# Designing a minibinder for an Actinomycetes thioesterase

A site made of a beta strand beside a helix poses a chemical problem: its backbone groups and side chains are already well served by water, and a binder must offer something in exchange for displacing it. Here the site belongs to a thioesterase from Actinomycetes, and the binder is a 66-residue miniprotein. Every structure and outcome below is a model's prediction, not a laboratory measurement.

Target sequence: MAPLTTALHLRWADTDHYGHVNNVTWLRYVEEARIRTFGLPDLPGTFDPARPPALAVLGAATFTMTAAARLEFTGELAYHGQSILADAWLSRTGSRSLDLSFRFVDEARTTTYLLAQTTLVVCDLADRRPRPLTGAEREALAPYRGDPLTFR

Starting binder: SIRIELRANPDFVRVDGFFDDPAEKEEAIELMKEMLRYYGFDPERFKVRFPSPFHVRMEQDLDASS

Each step changes the binder and compares the result with the parent sequence, the best design so far.

## 1. L6F

Problem: What does L6F do in the binder's first strand?

Solution: It is predicted to be tolerated. L6 forms a backbone hydrogen bond with target A69. F6 keeps it and lays its ring against target A68 and A69, but the extra contact brings no clear gain.

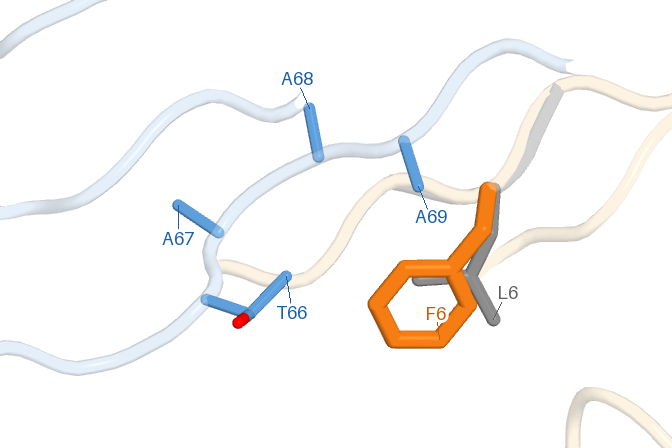
L6F near target T66 to A69, with the old side chain gray, the new one orange and target residues blue. Throughout, dashed lines are the polar contacts of just the one model drawn; only those that persist from model to model count as bonds in the text.

## 2. E5L and L6D

Problem: How do the neighboring strand changes E5L and L6D fare?

Solution: The variant is predicted to bind far worse, and the model cannot place it reliably. Leucine cannot form E5's salt bridge with target R70, and aspartate, a poor strand former, brings charge beside target A69. Either could contribute.

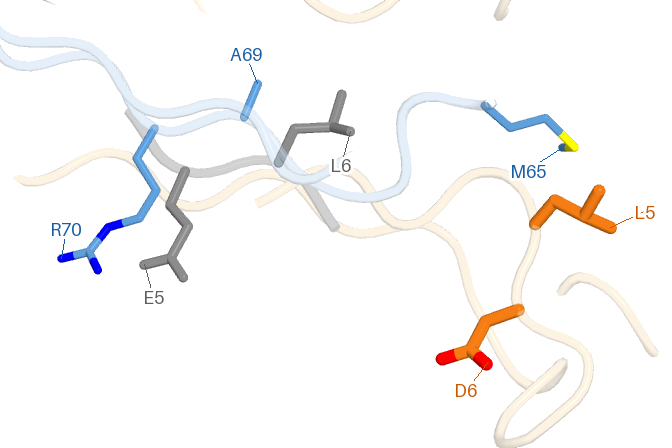
E5L and L6D laid onto the parent's pose, near target M65, A69 and R70.

## 3. R3K and L6Y

Problem: What follows from R3K and L6Y in the same strand?

Solution: The predicted effect is neutral. R3 rests against target E72, F151 and R152 and hydrogen-bonds to the R152 backbone, despite the nearby like charge of target R70. K3 only grazes the target, while Y6 keeps the backbone bond and adds contact with target A68 and A69. R3's contacts may be dispensable, or the changes may offset each other.

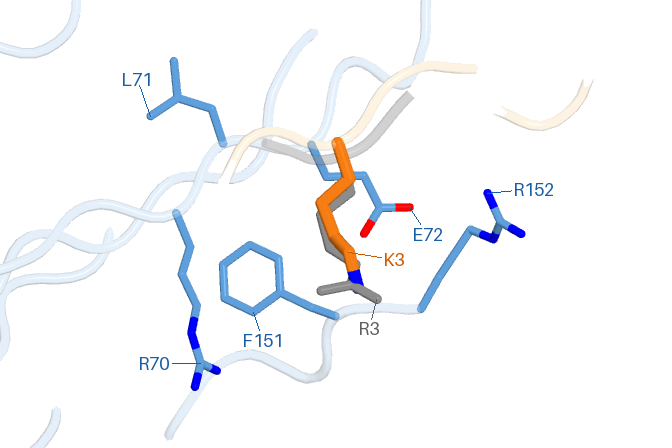
R3K near target R70, L71, E72, F151 and R152.

## 4. L31M and M35K

Problem: What happens with L31M and M35K in the binder's first helix?

Solution: The pair is computed to be highly unfavorable, leaving no trustworthy pose. Binder L31 sits against target N23 and F73, and M35 against target L27 and A69. Burying a lysine charge in this largely nonpolar patch is probably costly, though methionine may share the blame.

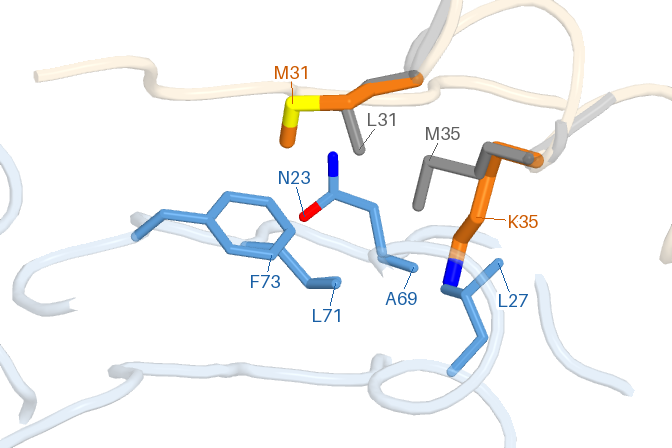
L31M and M35K laid onto the parent's pose, near target N23, L27, A69, L71 and F73.

## 5. S1K and E27G

Problem: How does the binder respond to S1K at its terminus and E27G in its helix?

Solution: Predicted binding is about the same. Unlike S1, which only skims the target, K1 forms a salt bridge with target E72. Glycine gives up a faint contact with target N23, and binder D20 loses its salt bridge with target R152. Trading these probably exposed charge pairs seems to matter little.

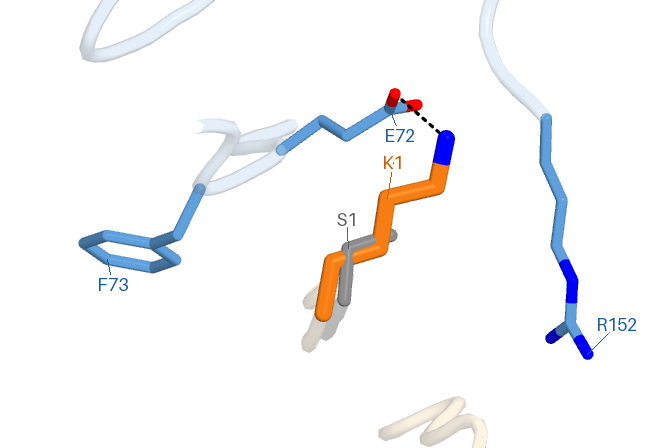
S1K near target E72, F73 and R152.

## 6. E26P and E44D

Problem: What comes of E26P in the helix and E44D in a loop?

Solution: Together they are predicted to be tolerated. Neither position has a lasting target contact before or after. Binder E34 now meets target N23, without evident benefit.

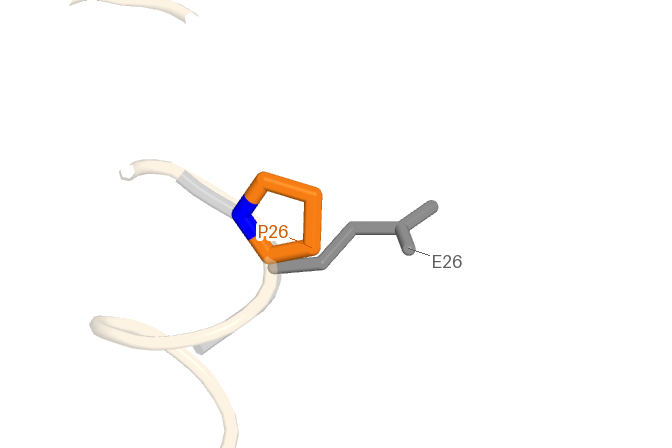
E26P, with no target residue close enough to draw.

## 7. S1I and L6Y

Problem: What do S1I and L6Y do together?

Solution: The design is about as likely to bind as its parent, by the model. I1 leans on target E72 and R152, which serine only brushes, and Y6 spreads over target T66, A68 and A69 with its backbone bond intact. Again, a ring at position 6 adds contact without a predicted reward.

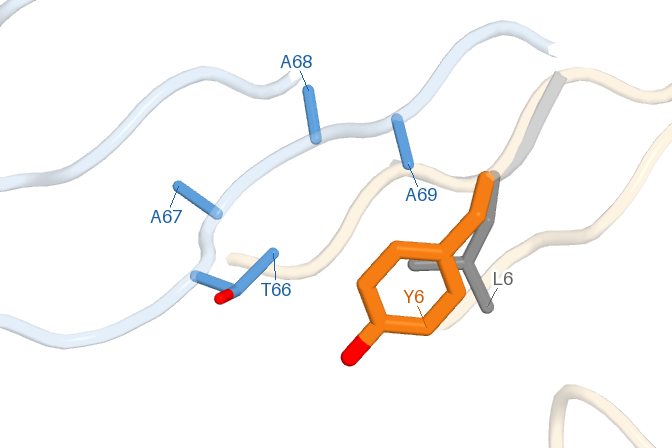
L6Y near target T66, A67, A68 and A69.

## 8. Y38F

Problem: What is the effect of Y38F in the binder's helix?

Solution: It is computed to be neutral. Y38 lies against target L27 and R28 and hydrogen-bonds to target E31. F38 touches the same residues but lacks the hydroxyl, suggesting that this bond contributes little.

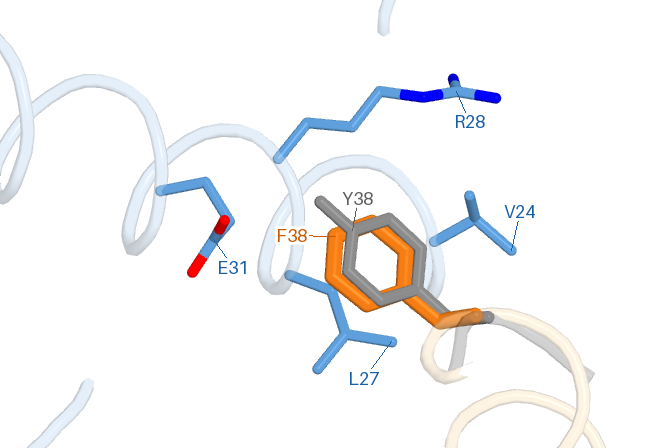
Y38F near target V24, L27, R28 and E31.

## 9. S1T and E5F

Problem: How do S1T and E5F fare?

Solution: The variant is predicted to bind about as well as the parent. T1 stays as peripheral as serine. F5 still lies along target R70 but cannot form a salt bridge, so that charge pair looks replaceable. This points toward L6D as the likelier trouble in step 2, without proving it.

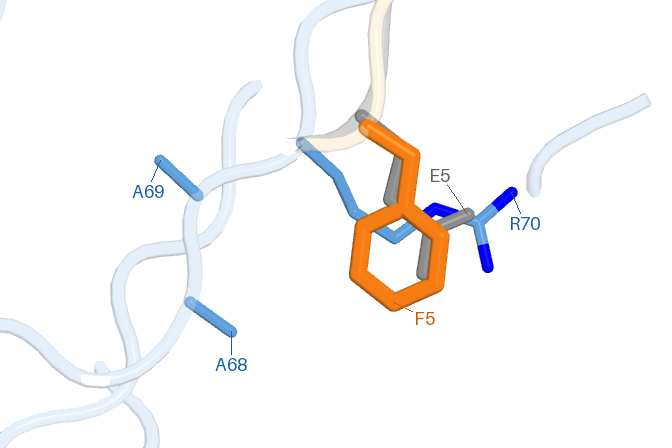
E5F near target A68, A69 and R70.

## 10. I2L and I4D

Problem: What follows from I2L and I4D in the first strand?

Solution: The pair is predicted to be severely damaging. In the parent, I2 and I4 form backbone hydrogen bonds with target F73 and L71. The variant adopts a different pose, with L2 grazing target R92, S97 and T119 and D4 making no stable contact. Isoleucine favors strands, so losing it, especially to aspartate, plausibly undoes the pairing.

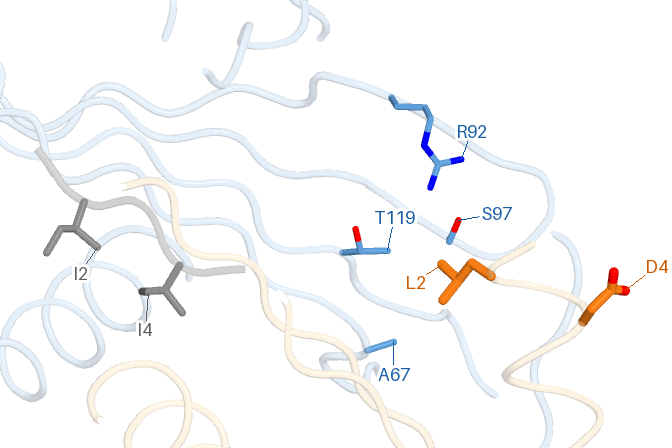
I2L and I4D near target A67, R92, S97 and T119, with the old binder laid onto the new pose.

## 11. Y38Q

Problem: What is the effect of Y38Q in the binder's helix?

Solution: It is predicted to bind better and becomes the parent sequence. Glutamine gives up tyrosine's contacts with target R28 and E31 and hydrogen-bonds to the backbone of target L27. Binder E34 now reaches target L27, and binder E27 hydrogen-bonds to target N23. Since phenylalanine is neutral, a slimmer, flexible polar side chain may let the helix settle more comfortably.

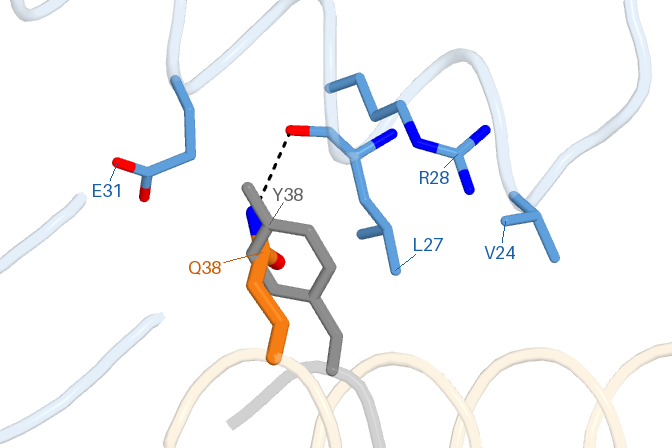
Y38Q near target V24, L27, R28 and E31.

## 12. I4E and L31I

Problem: What happens with I4E in the strand and L31I in the helix?

Solution: The predicted effect is strongly negative, and no dependable pose emerges. In the parent, I4 pairs with target L71 and binder L31 meets target N23 and F73. As in step 10, an acid replaces I4, which makes it the likelier culprit, although neither step tests it alone.

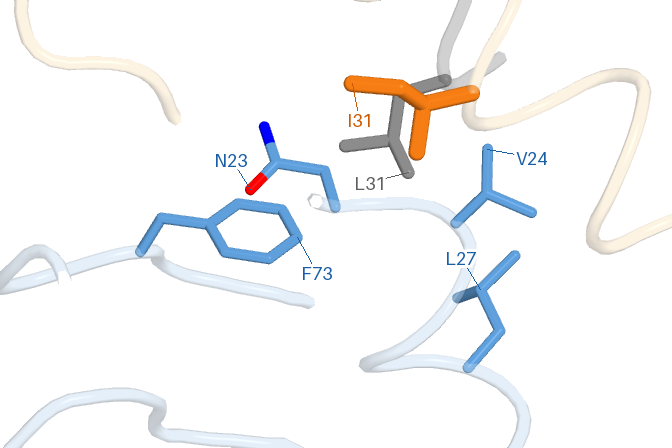
L31I near target N23, V24, L27 and F73.

## 13. A8L

Problem: What does A8L do farther along the strand?

Solution: It is predicted to be tolerated. Leucine keeps alanine's backbone bond with target A67 and adds contact with target T66 and A67. Binder L6 gains contact with target A69, while Q38 loses its bond to target L27, for no net change.

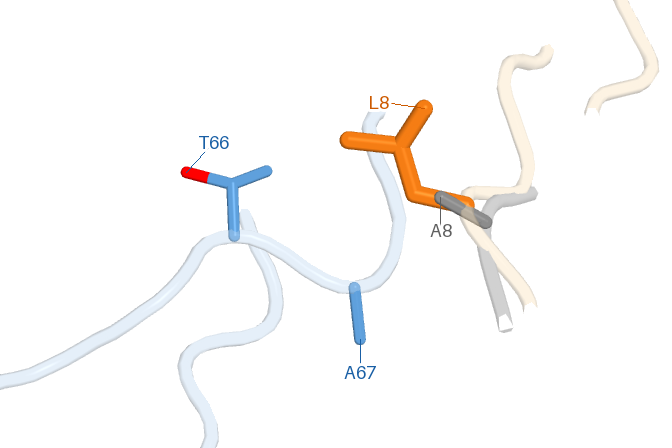
A8L near target T66 and A67.

## 14. A8M and L31I

Problem: How do A8M in the strand and L31I in the helix fare?

Solution: The pair is computed to be favorable and joins Y38Q in the parent sequence. M8 keeps the backbone bond with target A67 and adds contact with target T66. I31, like leucine, meets target N23 and F73, while binder I2 and L6 now nestle against target F73 and A69, respectively. Closer nonpolar packing may explain the gain, but neither change can be credited alone. Q38's bond to target L27 disappears, so it seems inessential.

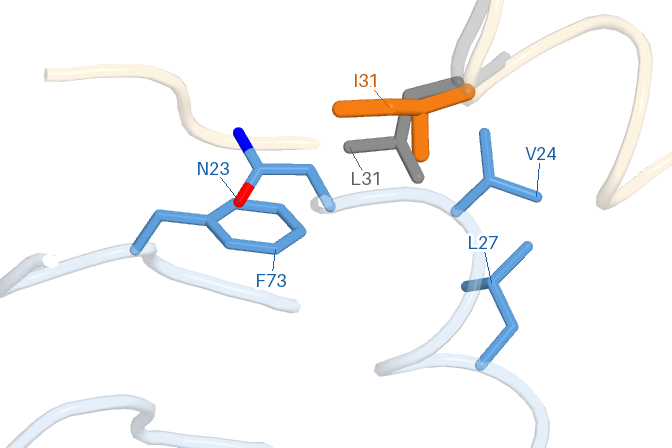
L31I near target N23, V24, L27 and F73.

## 15. N9T and S65D

Problem: What comes of N9T in the strand and S65D near the binder's C-terminus?

Solution: The predicted effect is neutral. Neither position holds a target contact with its old or new side chain, so the interface is probably indifferent to these polar swaps.

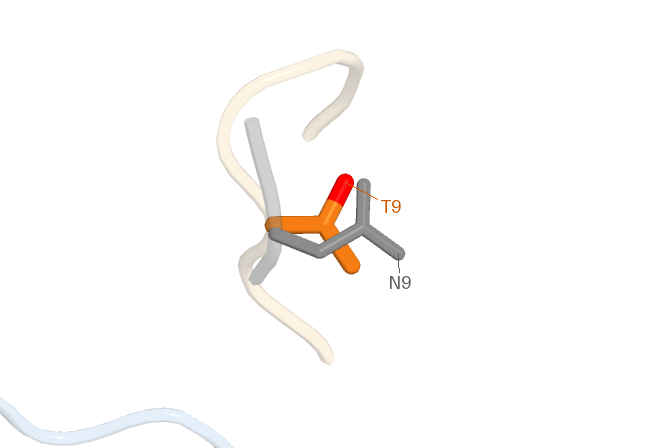
N9T, with no target residue close enough to draw.

## 16. I31M

Problem: What does I31M do in the binder's helix?

Solution: It makes the design less likely to bind, by the model. Methionine still meets target N23 and F73, but binder I2 loses side-chain contact with target F73, and binder R3 no longer rests against target R152. A compact, branched side chain may support the neighboring strand better than a long, flexible one.

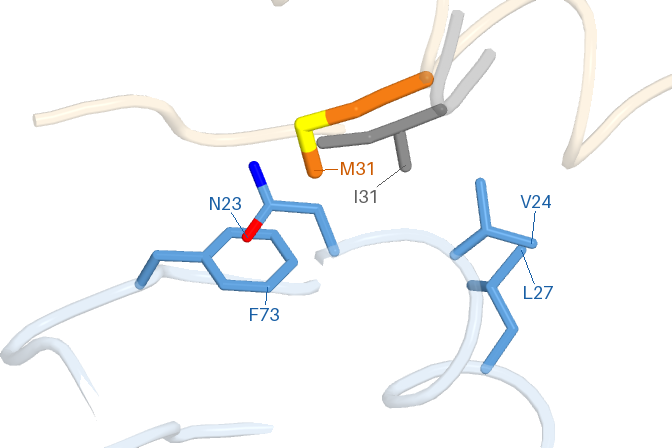
I31M near target N23, V24, L27 and F73.

## 17. N9T

Problem: How does N9T fare alone?

Solution: It is predicted to be tolerated. Position 9 again stays clear of the target. Binder R3 loses its packing against target E72 and R152 at no evident cost, which argues that R3's loosening alone does not explain step 16.

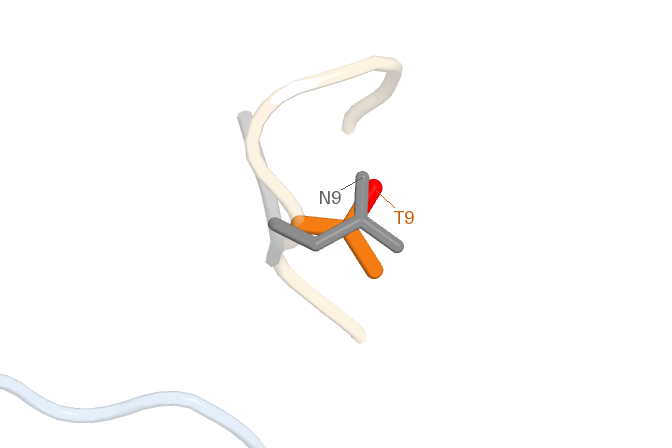
N9T on its own, with no target residue near enough to show.

## 18. A23S and E27D

Problem: What follows from A23S and E27D in the binder's helix?

Solution: Predicted binding is essentially unchanged. Binder position 23 stays off the interface. The shorter D27 only brushes target N23, where glutamate forms a hydrogen bond, so that bond appears to count for little.

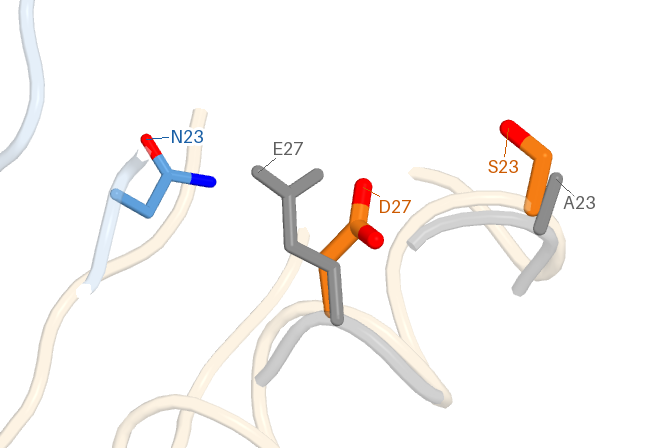
E27D and A23S, with target N23.

## 19. R7M

Problem: What is the effect of R7M in the first strand?

Solution: It is computed to be neutral. Arginine and methionine both only skim target A67 and A68, so the charge seems unimportant here.

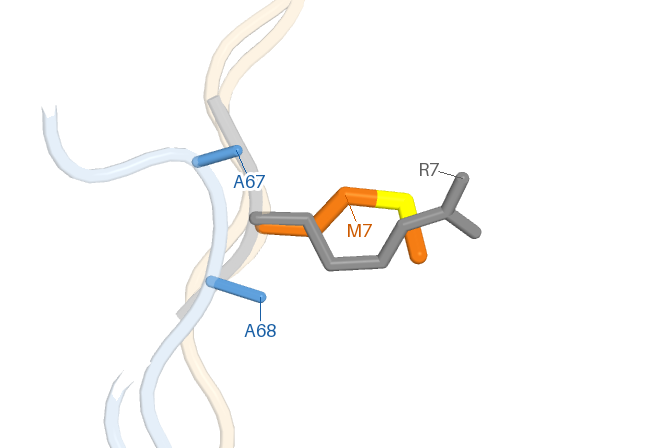
R7M near target A67 and A68.

## The resulting design

The best design overall comes from step 14 and carries A8M, L31I and Y38Q. It is predicted to bind better than the starting binder, and the model is confident in its interface.

Final binder: SIRIELRMNPDFVRVDGFFDDPAEKEEAIEIMKEMLRQYGFDPERFKVRFPSPFHVRMEQDLDASS

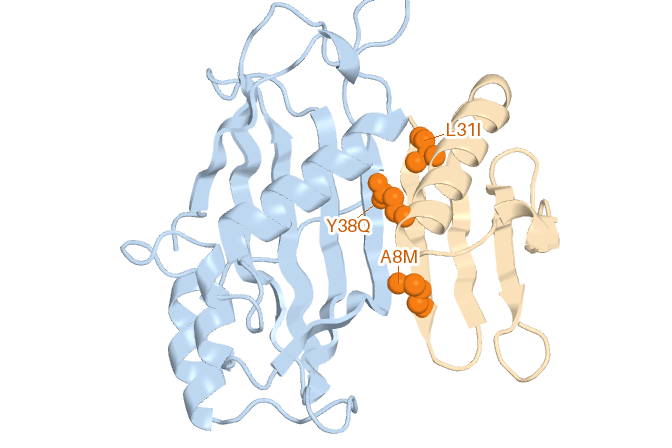
The whole final complex, with the target pale blue, the binder pale orange and side chains that differ from the start as orange spheres.

## What this target wants

The predictions favor a strand paired backbone to backbone with the target's, joining binder positions 2, 4, 6 and 8 to target F73, L71, A69 and A67. They support keeping isoleucine at 2 and 4, with leucine or an aromatic residue at 6.

Alongside it, they favor a helix that covers target N23, L27, L71 and F73 through nonpolar residues at binder positions 31 and 35. Isoleucine at 31 does better than methionine, and it improves on the parent together with methionine at 8. The design retains M35 and Y39, the latter against target T66. At 38, glutamine is preferred to either ring tried.

The predictions argue against acids at binder positions 4 and 6 and lysine at 35, though each is tested only alongside another change. Peripheral salt bridges look negotiable, and the changes tried at positions 1, 3, 7, 9 and 27 make little predicted difference.